# Nanobody variants against PTS cellobiose transporter subunit IIA

The target was the bacterial PTS cellobiose transporter subunit IIA.

Target sequence: MSKVERLSEVAMKIITCAGLAKSNYLLALEDAKKGNMEEAHKKLQEGSDVFSEAHHIHASALSDEMKQLEPQVTLLLVHAEDQLMNAETIKILVQELMEIHQPQ

Starting nanobody: ELQLVESGGGLVQAGGSLTVSCAASGFTLSEHITGWSRQAPGKERELVAAISKTGFTHYADTVKGRFTISRDNAKNTLYLQMNSLKPEDTAMYYCAKYQFENGEFNIYWGQGTQVTVSG

Here is the predicted structure of the unmutated complex.
């Protein structure tokens, strides 16, 4: 497997998991807006579990880059990094918005 | 033995619709993240759609609103309904299973089914 093909698979794993996590977080917010807080927390947790897979993949890729002593960068991997950070940011915002919609 | 077998590809005119399917054996689809990726000539394989263990979906921006991923747990089969097809959707479409195994996160690919959009 070429370097480009290997890095493309790493990127695809991250993009897939980050995308699913984002979808879960956004659906959690929709439940919270309807007052379905128990379902909202379930969806948030499911999104967090899927995100953990993306984080693990990213950590493994960073470790492999350090062993190779050379940059491992492609445009697709840069896109995967963007999606990872986007999902983390969305989670934080969704958590804050869910708190706003929580009955007090 | 783990197998992913895609089918339903073919030639279709732009604006048309096509459904591809992926029959899985040797594992239960709903216990894994699964999805569809595609590879056009001269391009890298790209994610098209994914479905989580609990049924949540994600789509690439280029197909959102036109494509629908689904699965039938009774038939252990993953589907991709493709509507409003464009020539740029021409690619080999691969079914994928995502699995954490022996400390590694792996993708298991099917052999692919060709979708060609003309016109």
């Amino acid at each position: 497997m070429s370097k480009v093909e290997r890095l493309s698979e790493v990127a695809m794993k991250i993009i897939t998991c980050a995308g699913l996590a984002k979808s879960n977080y956004l659906l959690a917010l929709e439940d919270a807006k309807k007052g379905n807080m128990e379902e909202a927390h379930k969806k948030l947790q499911e999104g967090s579990d899927v995100f953990s897979e993306a984080h693990h993949i990213h950590a493994s890729a960073l470790s492999d880059e350090m062993k190779q002593l050379e940059p491992q960068v492609t445009l697709l991997l840069v896109h995967a990094e963007d999606q990872l950070m986007n999902a983390e940011t969305i989670k934080i915002l969704v958590q804050e918005l869910m708190e706003i919609h929580q009955p007090q | 033995e783990l197998q992913l077998v895609e089918s339903g590809g073919g030639l279709v005119q732009a604006g048309g619709s096509l459904t591809v399917s992926c029959a899985a054996s040797g594992f239960t689809l709903s216990e894994h993240i699964t999805g569809w990726s595609r590879q056009a000539p001269g391009k890298e394989r790209e994610l098209v759609a994914a479905i989580s263990k609990t049924g949540f979906t994600h789509y690439a921006d280029t197909v959102k609103g036109r494509f629908t991923i689904s699965r039938d747990n009774a038939k252990n089969t993953l589907y991709l309904q493709m509507n409003s097809l464009k020539p740029e959707d021409t690619a080999m479409y691969y079914c994928a299973k995502y699995q954490f195994e022996n400390g590694e996160f792996n993708i298991y690919w099917g052999q692919g089914t060709q979708v060609t959009v003309s016109g």

Every structure and every effect on binding described here was predicted by computer, not measured.

## CDR3 and the target helix around Lys13

Round 1 combined T57I+Y98E in the nanobody (numbered sequentially along the chain). Thr57 in CDR2 had made a backbone hydrogen bond to target Ser23, while Tyr98 in CDR3 had packed against target Thr16 and hydrogen-bonded to it. The variant ranked far worse and could not be placed reliably on the target, so the starting design remained the baseline. Putting a charge where an aromatic ring had packed may have been costly, but either replacement could have contributed.

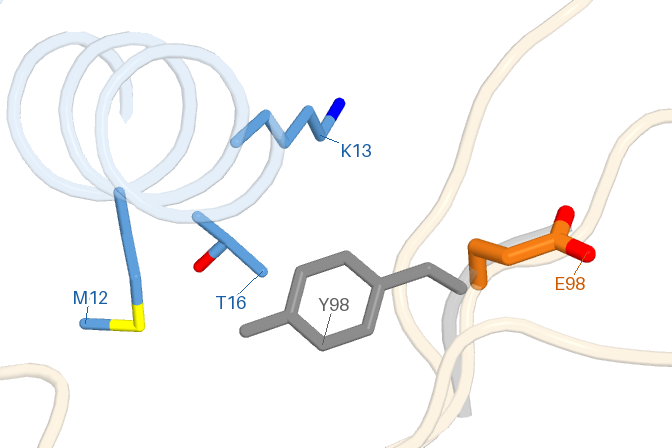
Y98E laid onto the baseline pose near target Met12, Lys13 and Thr16, with the old side chain gray, the new one orange and target residues blue. These views use one predicted model apiece and draw its polar contacts as dashes; only those that persist from model to model count as bonds in the text.

Round 2 made G103L+I107L in CDR3, where Gly103 had grazed target His56 and Ile107 had rested against target Lys13. The pair underperformed in silico, leaving the binding mode uncertain. The loop may have needed glycine's flexibility, isoleucine's shape or both.

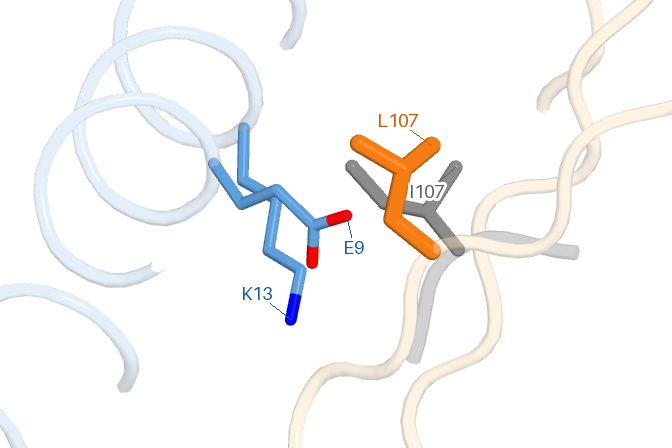
I107L beside target Glu9 and Lys13.

In round 3, F105V replaced a CDR3 residue that packed against target Cys17 and Ile57 and made a backbone hydrogen bond to target Lys13. This was predicted to impair binding, and no dependable complex emerged. Valine was probably too short to cover the same nonpolar patch as the ring.

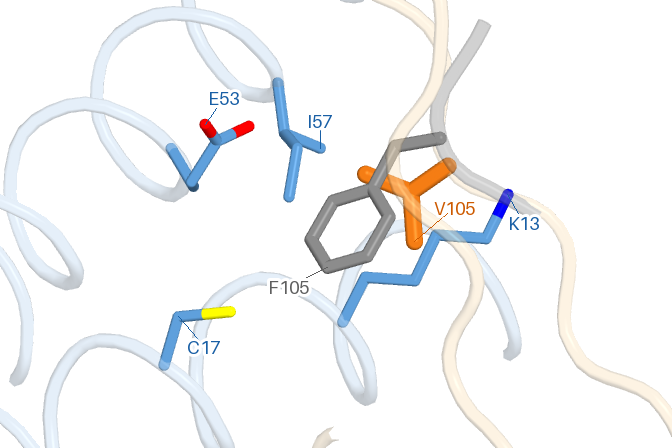
F105V among target Lys13, Cys17, Glu53 and Ile57.

## Packing positions in CDR2 and CDR3

Round 4 tested F56Q in CDR2, whose Phe56 lay across target Asn24, Leu27 and Lys43. The replacement was computed to be unfavorable. The variant's placement was unclear, but a flexible, polar glutamine would plausibly cover that leucine less well than a flat ring.

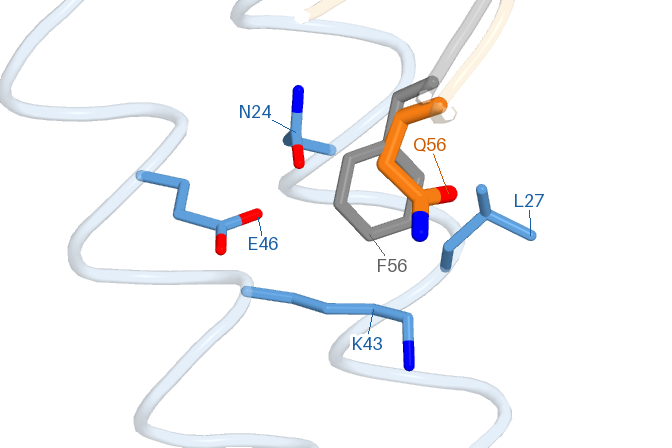
F56Q with target Asn24, Leu27, Lys43 and Glu46.

Round 5 introduced I107W at the nanobody isoleucine that leaned on target Lys13. The modelled interface deteriorated sharply, with no trustworthy arrangement of the two proteins. Tryptophan's large, rigid ring system may not have fitted against the helix.

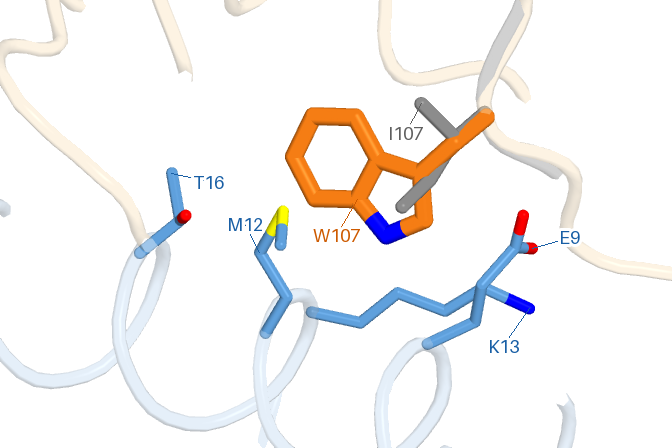
I107W overlaid on the baseline pose, with target Glu9, Met12, Lys13 and Thr16.

## CDR2 around target Leu20

Round 6 paired S52I+T57H. The nanobody's Ser52 had sat against target Leu20, and its Thr57 had supplied the backbone hydrogen bond to target Ser23. This variant underperformed by a wide margin in silico and had no well-defined docking position. Crowding by the larger side chains was one possible cause, though their effects could not be separated.

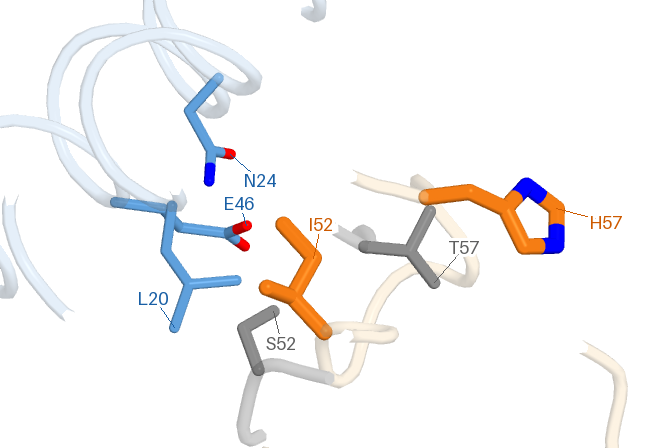
S52I+T57H near target Leu20, Asn24 and Glu46.

In round 7, I51L changed a CDR2 residue that only brushed target Leu20. The variant ranked better and became the baseline. Leu51 was just as marginal a contact, while the nanobody's Thr54 lost its hydrogen bond and packing with target Glu46, and its Phe100 stopped packing against target His56. These contacts did not explain the gain.

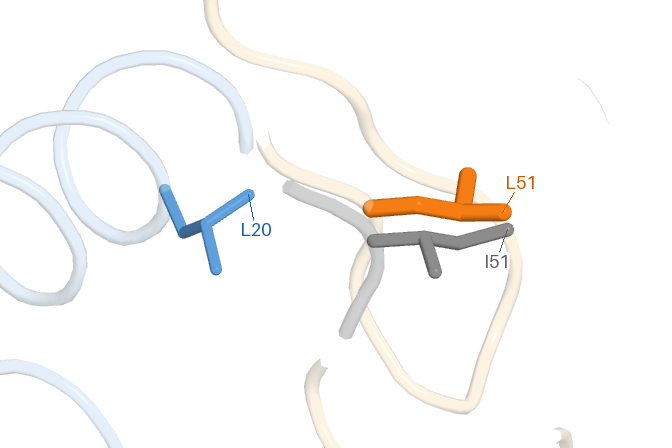
I51L next to target Leu20.

Round 8 applied S52D to the CDR2 serine that packed against target Leu20. It was computed to be strongly unfavorable, and the complex could not be modelled with confidence. A carboxylate is costly to shield from water, and the loop as it then stood may have offered it too little room or compensation.

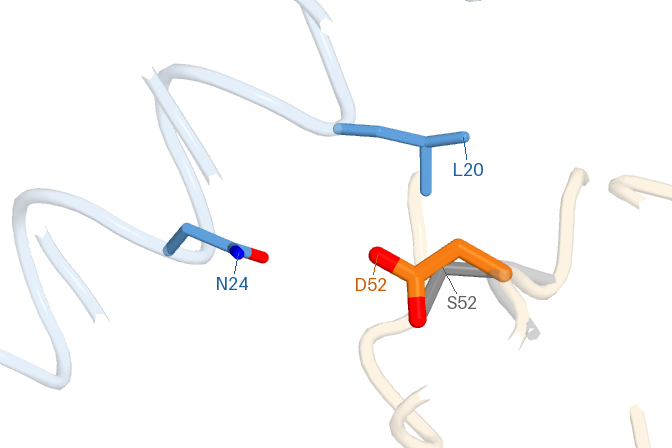
S52D superimposed on the baseline pose beside target Leu20 and Asn24.

## The contacts with target Thr16 and Lys13

Round 9 tried Y98L. In this baseline, the nanobody's Tyr98 packed against target Lys13 and Thr16 and hydrogen-bonded to the latter. The replacement was predicted to impair binding severely and gave no reliable pose. Leucine is nonpolar but lacks tyrosine's reach, flat face and hydroxyl, which suggested that hydrophobicity alone was insufficient.

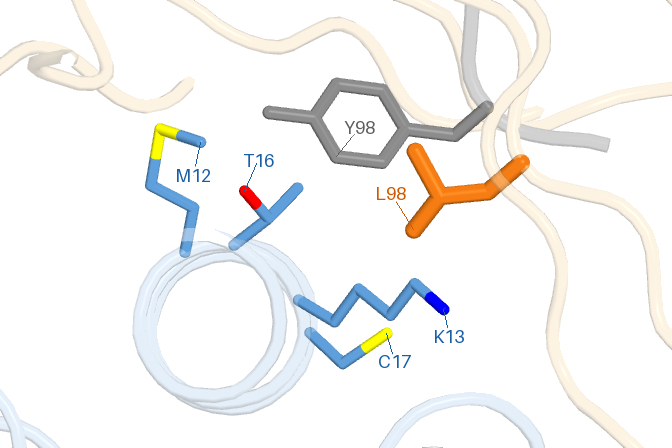
Y98L facing target Met12, Lys13, Thr16 and Cys17.

With I107P, round 10 returned to the CDR3 isoleucine lying against target Lys13. The design ranked far worse, and its orientation on the target was unresolved. Proline restricts the backbone and removes an amide hydrogen, so it may have distorted the end of the loop.

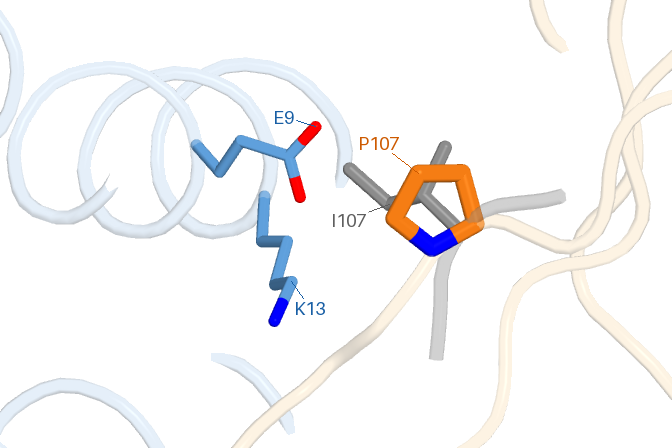
I107P alongside target Glu9 and Lys13.

Round 11 combined T54N+Y98T. Thr54 in CDR2 now only skimmed target Glu46, whereas Tyr98 in CDR3 still engaged target Lys13 and Thr16. The modelled interface deteriorated greatly, leaving no contacts that could be trusted. Losing the tyrosine was a plausible cause given round 9, although T54N was never tested alone.

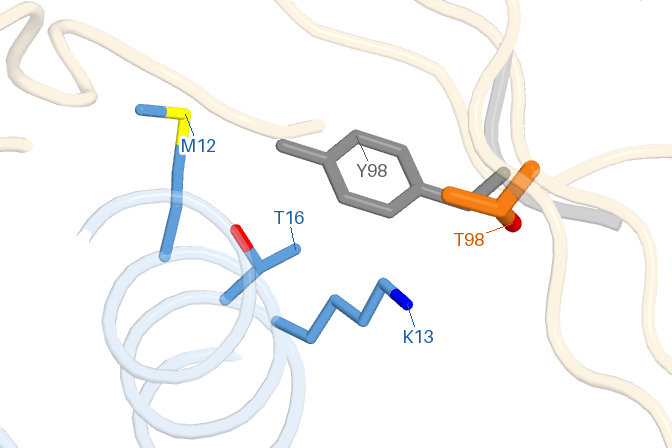
Y98T placed on the baseline pose near target Met12, Lys13 and Thr16.

## CDR2 and the neighboring CDR1

Round 12 made S52D+F56A in CDR2. Ser52 had contacted target Leu20, and Phe56 had covered target Asn24, Leu27 and Lys43. The pair outperformed the baseline in silico, and both replacements were carried forward.

Asp52 kept the packing against target Leu20 and added a hydrogen bond to target Asn24, despite lying near the negative charge of target Glu46. Ala56 settled against target Ser23 and Asn24. Elsewhere, the nanobody's Lys53 gained a salt bridge to target Glu46, and its Ile33 reached target Val50. There were apparent costs too: framework Glu44 approached the like-charged target Glu5, framework Arg45 left target Met12, and the nanobody's Tyr98 and Trp109 lost their hydrogen bonds to target Thr16 and Glu9, respectively.

S52D alone had ranked far worse, so its surroundings mattered. Removing the nearby ring may have made room for aspartate to reach a polar partner, but without a test of F56A alone the credit could not be divided.

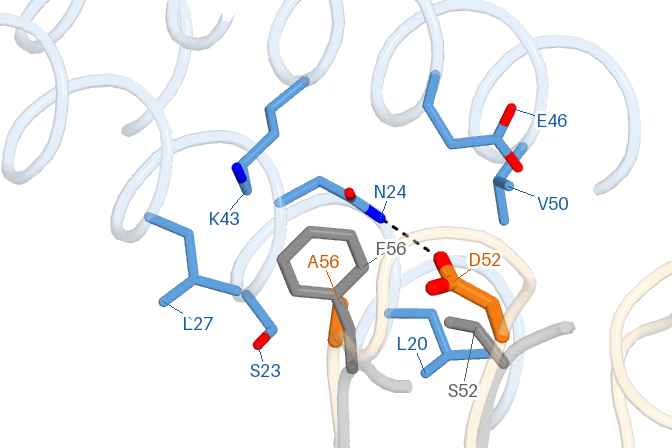
S52D+F56A with target Leu20, Ser23, Asn24, Leu27, Lys43, Glu46 and Val50.

Round 13 tested H32Y at a CDR1 position with no consistent target contact. The ranking was essentially unchanged, and the replacement was not kept. Tyr32 made no steady contact either, which probably explained the indifference.

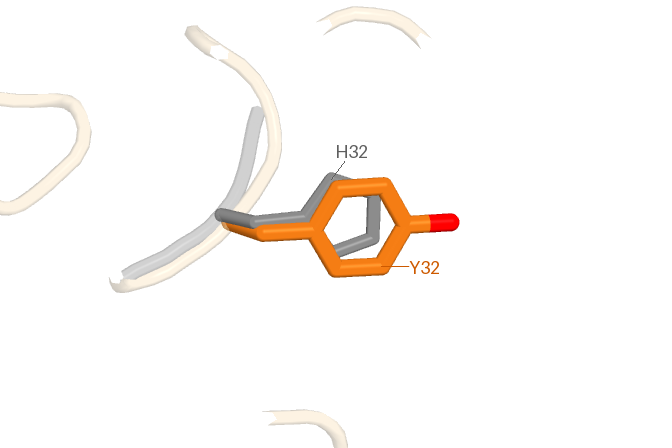
H32Y, with no target residue close enough to be drawn.

Next door, round 14 made I33L, where the nanobody's isoleucine touched both Leu20 and Val50 of the target. This was computed to be unfavorable. Leu33 held on to Leu20 but lost Val50, although Phe100 in CDR3 regained target His56. Isoleucine's branching seemed better suited to spanning the two nonpolar side chains.

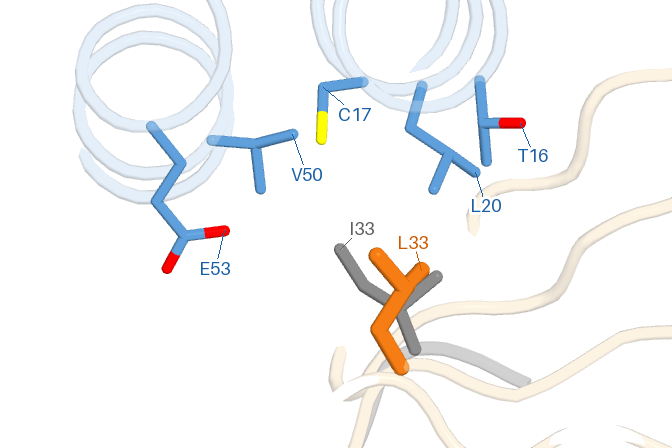
I33L amid target Thr16, Cys17, Leu20, Val50 and Glu53.

## The two ends of CDR3

Round 15 repeated Y98L on the current baseline, in which Tyr98 packed against target Thr16 without the hydrogen bond. The variant ranked worse. Leu98 scarcely reached that threonine, and the nanobody's Ile33 lost target Val50. With no hydrogen bond there to lose, the result suggested that the ring's packing was valuable in itself.

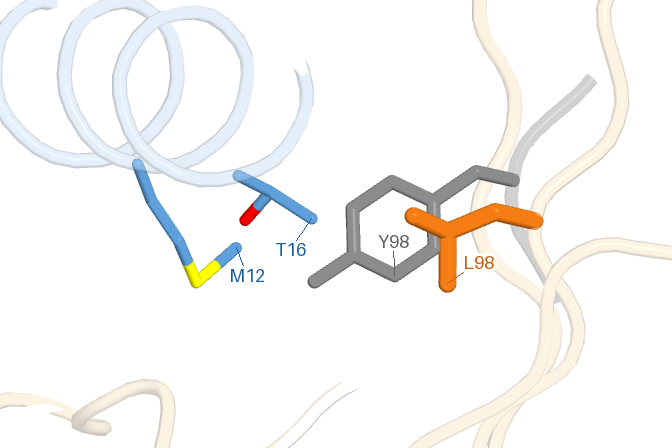
Y98L near target Met12 and Thr16.

Round 16 introduced I107Y, replacing an isoleucine that now contacted target Glu9 and Lys13. It was predicted to impair binding. Tyr107 packed against target Met12 and Lys13, while framework Trp109 lost its own contact with that methionine. The ring apparently competed with a neighbor for the same surface.

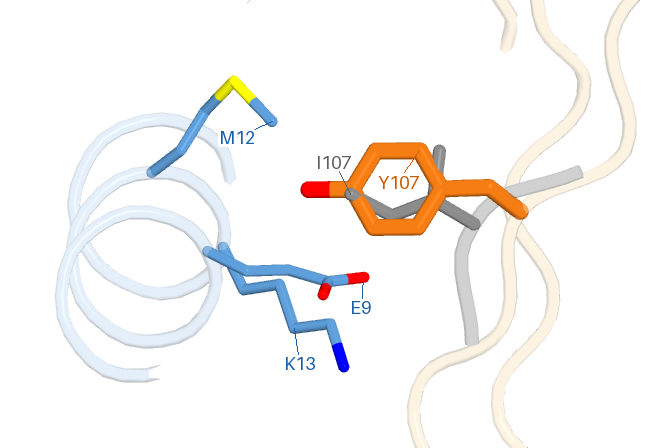
I107Y beside target Glu9, Met12 and Lys13.

## CDR2 facing target Asn24 and Glu46

Round 17 paired L51M+A56L. The nanobody's Leu51 had lightly touched target Leu20, and its Ala56 had sat against target Ser23 and Asn24. The modelled interface deteriorated markedly.

Several contacts did appear: Leu56 extended to target Leu27, framework Leu47 met target Ile15, and His58 in CDR2 hydrogen-bonded to target Ser23 and the backbone of target Gly19. Framework Glu44 also moved clear of target Glu5. However, the nanobody lost the salt bridge from Lys53 to target Glu46 and the hydrogen bond from Thr54 to target Asn24. Those polar links may have outweighed the gains, whichever replacement disrupted them.

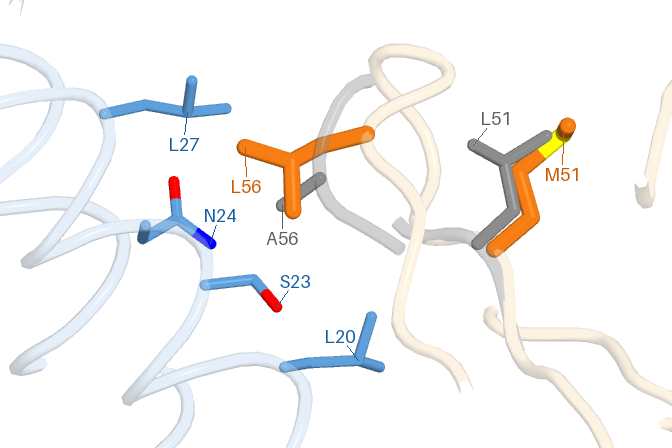
L51M+A56L with target Leu20, Ser23, Asn24 and Leu27.

In round 18, K53H replaced the CDR2 lysine paired with target Glu46. The variant underperformed heavily in silico and had no convincing bound arrangement. Histidine is shorter and mostly uncharged at neutral pH, so it probably could not sustain the salt bridge.

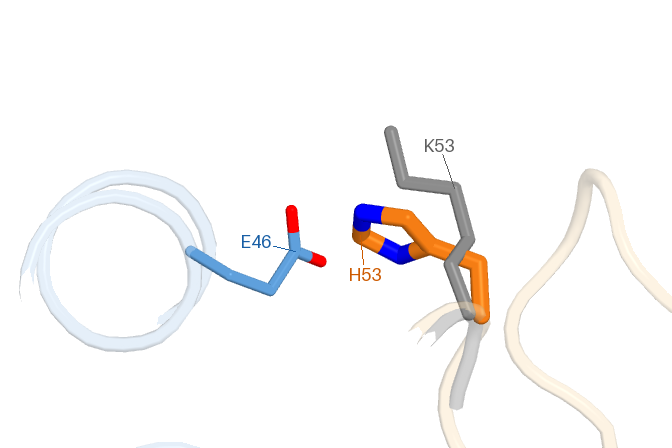
K53H laid onto the baseline pose opposite target Glu46.

## CDR3 facing target Glu53

Round 19 made F100K, at a nanobody phenylalanine that now rested against target Glu53. The replacement was predicted to improve binding and was kept. Lys100 preserved the packing and added a salt bridge to that glutamate, likely a better match for an acidic neighbor than a neutral ring.

Elsewhere in the nanobody, Arg45 regained target Met12, Tyr98 recovered its hydrogen bond to target Thr16, and Phe105 picked up target Glu53. Its Ile33 and His58 lost their packing against target Val50 and Leu20, respectively.

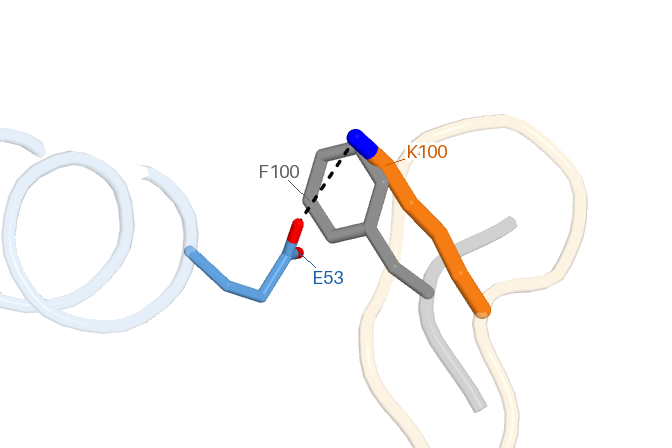
F100K next to target Glu53.

## The whole interface

The best design overall carried I51L+S52D+F56A+F100K. It ranked far better than the start, and its interface was predicted with confidence.

Final nanobody: ELQLVESGGGLVQAGGSLTVSCAASGFTLSEHITGWSRQAPGKERELVAALDKTGATHYADTVKGRFTISRDNAKNTLYLQMNSLKPEDTAMYYCAKYQKENGEFNIYWGQGTQVTVSG

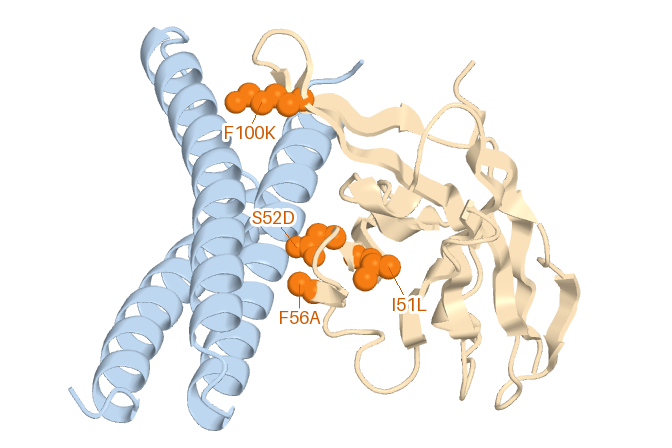
The final complex, with the target pale blue, the nanobody pale orange and the side chains that differ from the start as orange spheres.

Against this helical surface, the predictions favored closely fitted packing. In CDR3 that meant tyrosine at 98 against target Thr16, phenylalanine at 105 over target Cys17 and Ile57, and isoleucine at 107 against target Lys13. The nanobody's Ile33, Ala50 and Asp52 gathered around target Leu20, with isoleucine preferred to leucine at 33. Framework Arg45, Leu47 and Trp109 added contacts at target Met12 and Thr16, though they were never varied.

Around that packing, the predictions favored complementary charges and hydrogen bonds: lysines at nanobody positions 53 and 100 for target Glu46 and Glu53, and Asp52 and Thr54 as partners for target Asn24. Aspartate at 52 was favorable only together with a small alanine at 56. Leucine was preferred to isoleucine at 51 for reasons the contacts left open, and Thr57, changed only in pairs, retained its backbone hydrogen bond to target Ser23.

The changes to avoid, according to the predictions, were trading the rings at nanobody positions 98 or 105 for smaller side chains, putting an aromatic residue or proline at 107, removing the positive charge at 53, and combining Asp52 with a bulky residue at 56.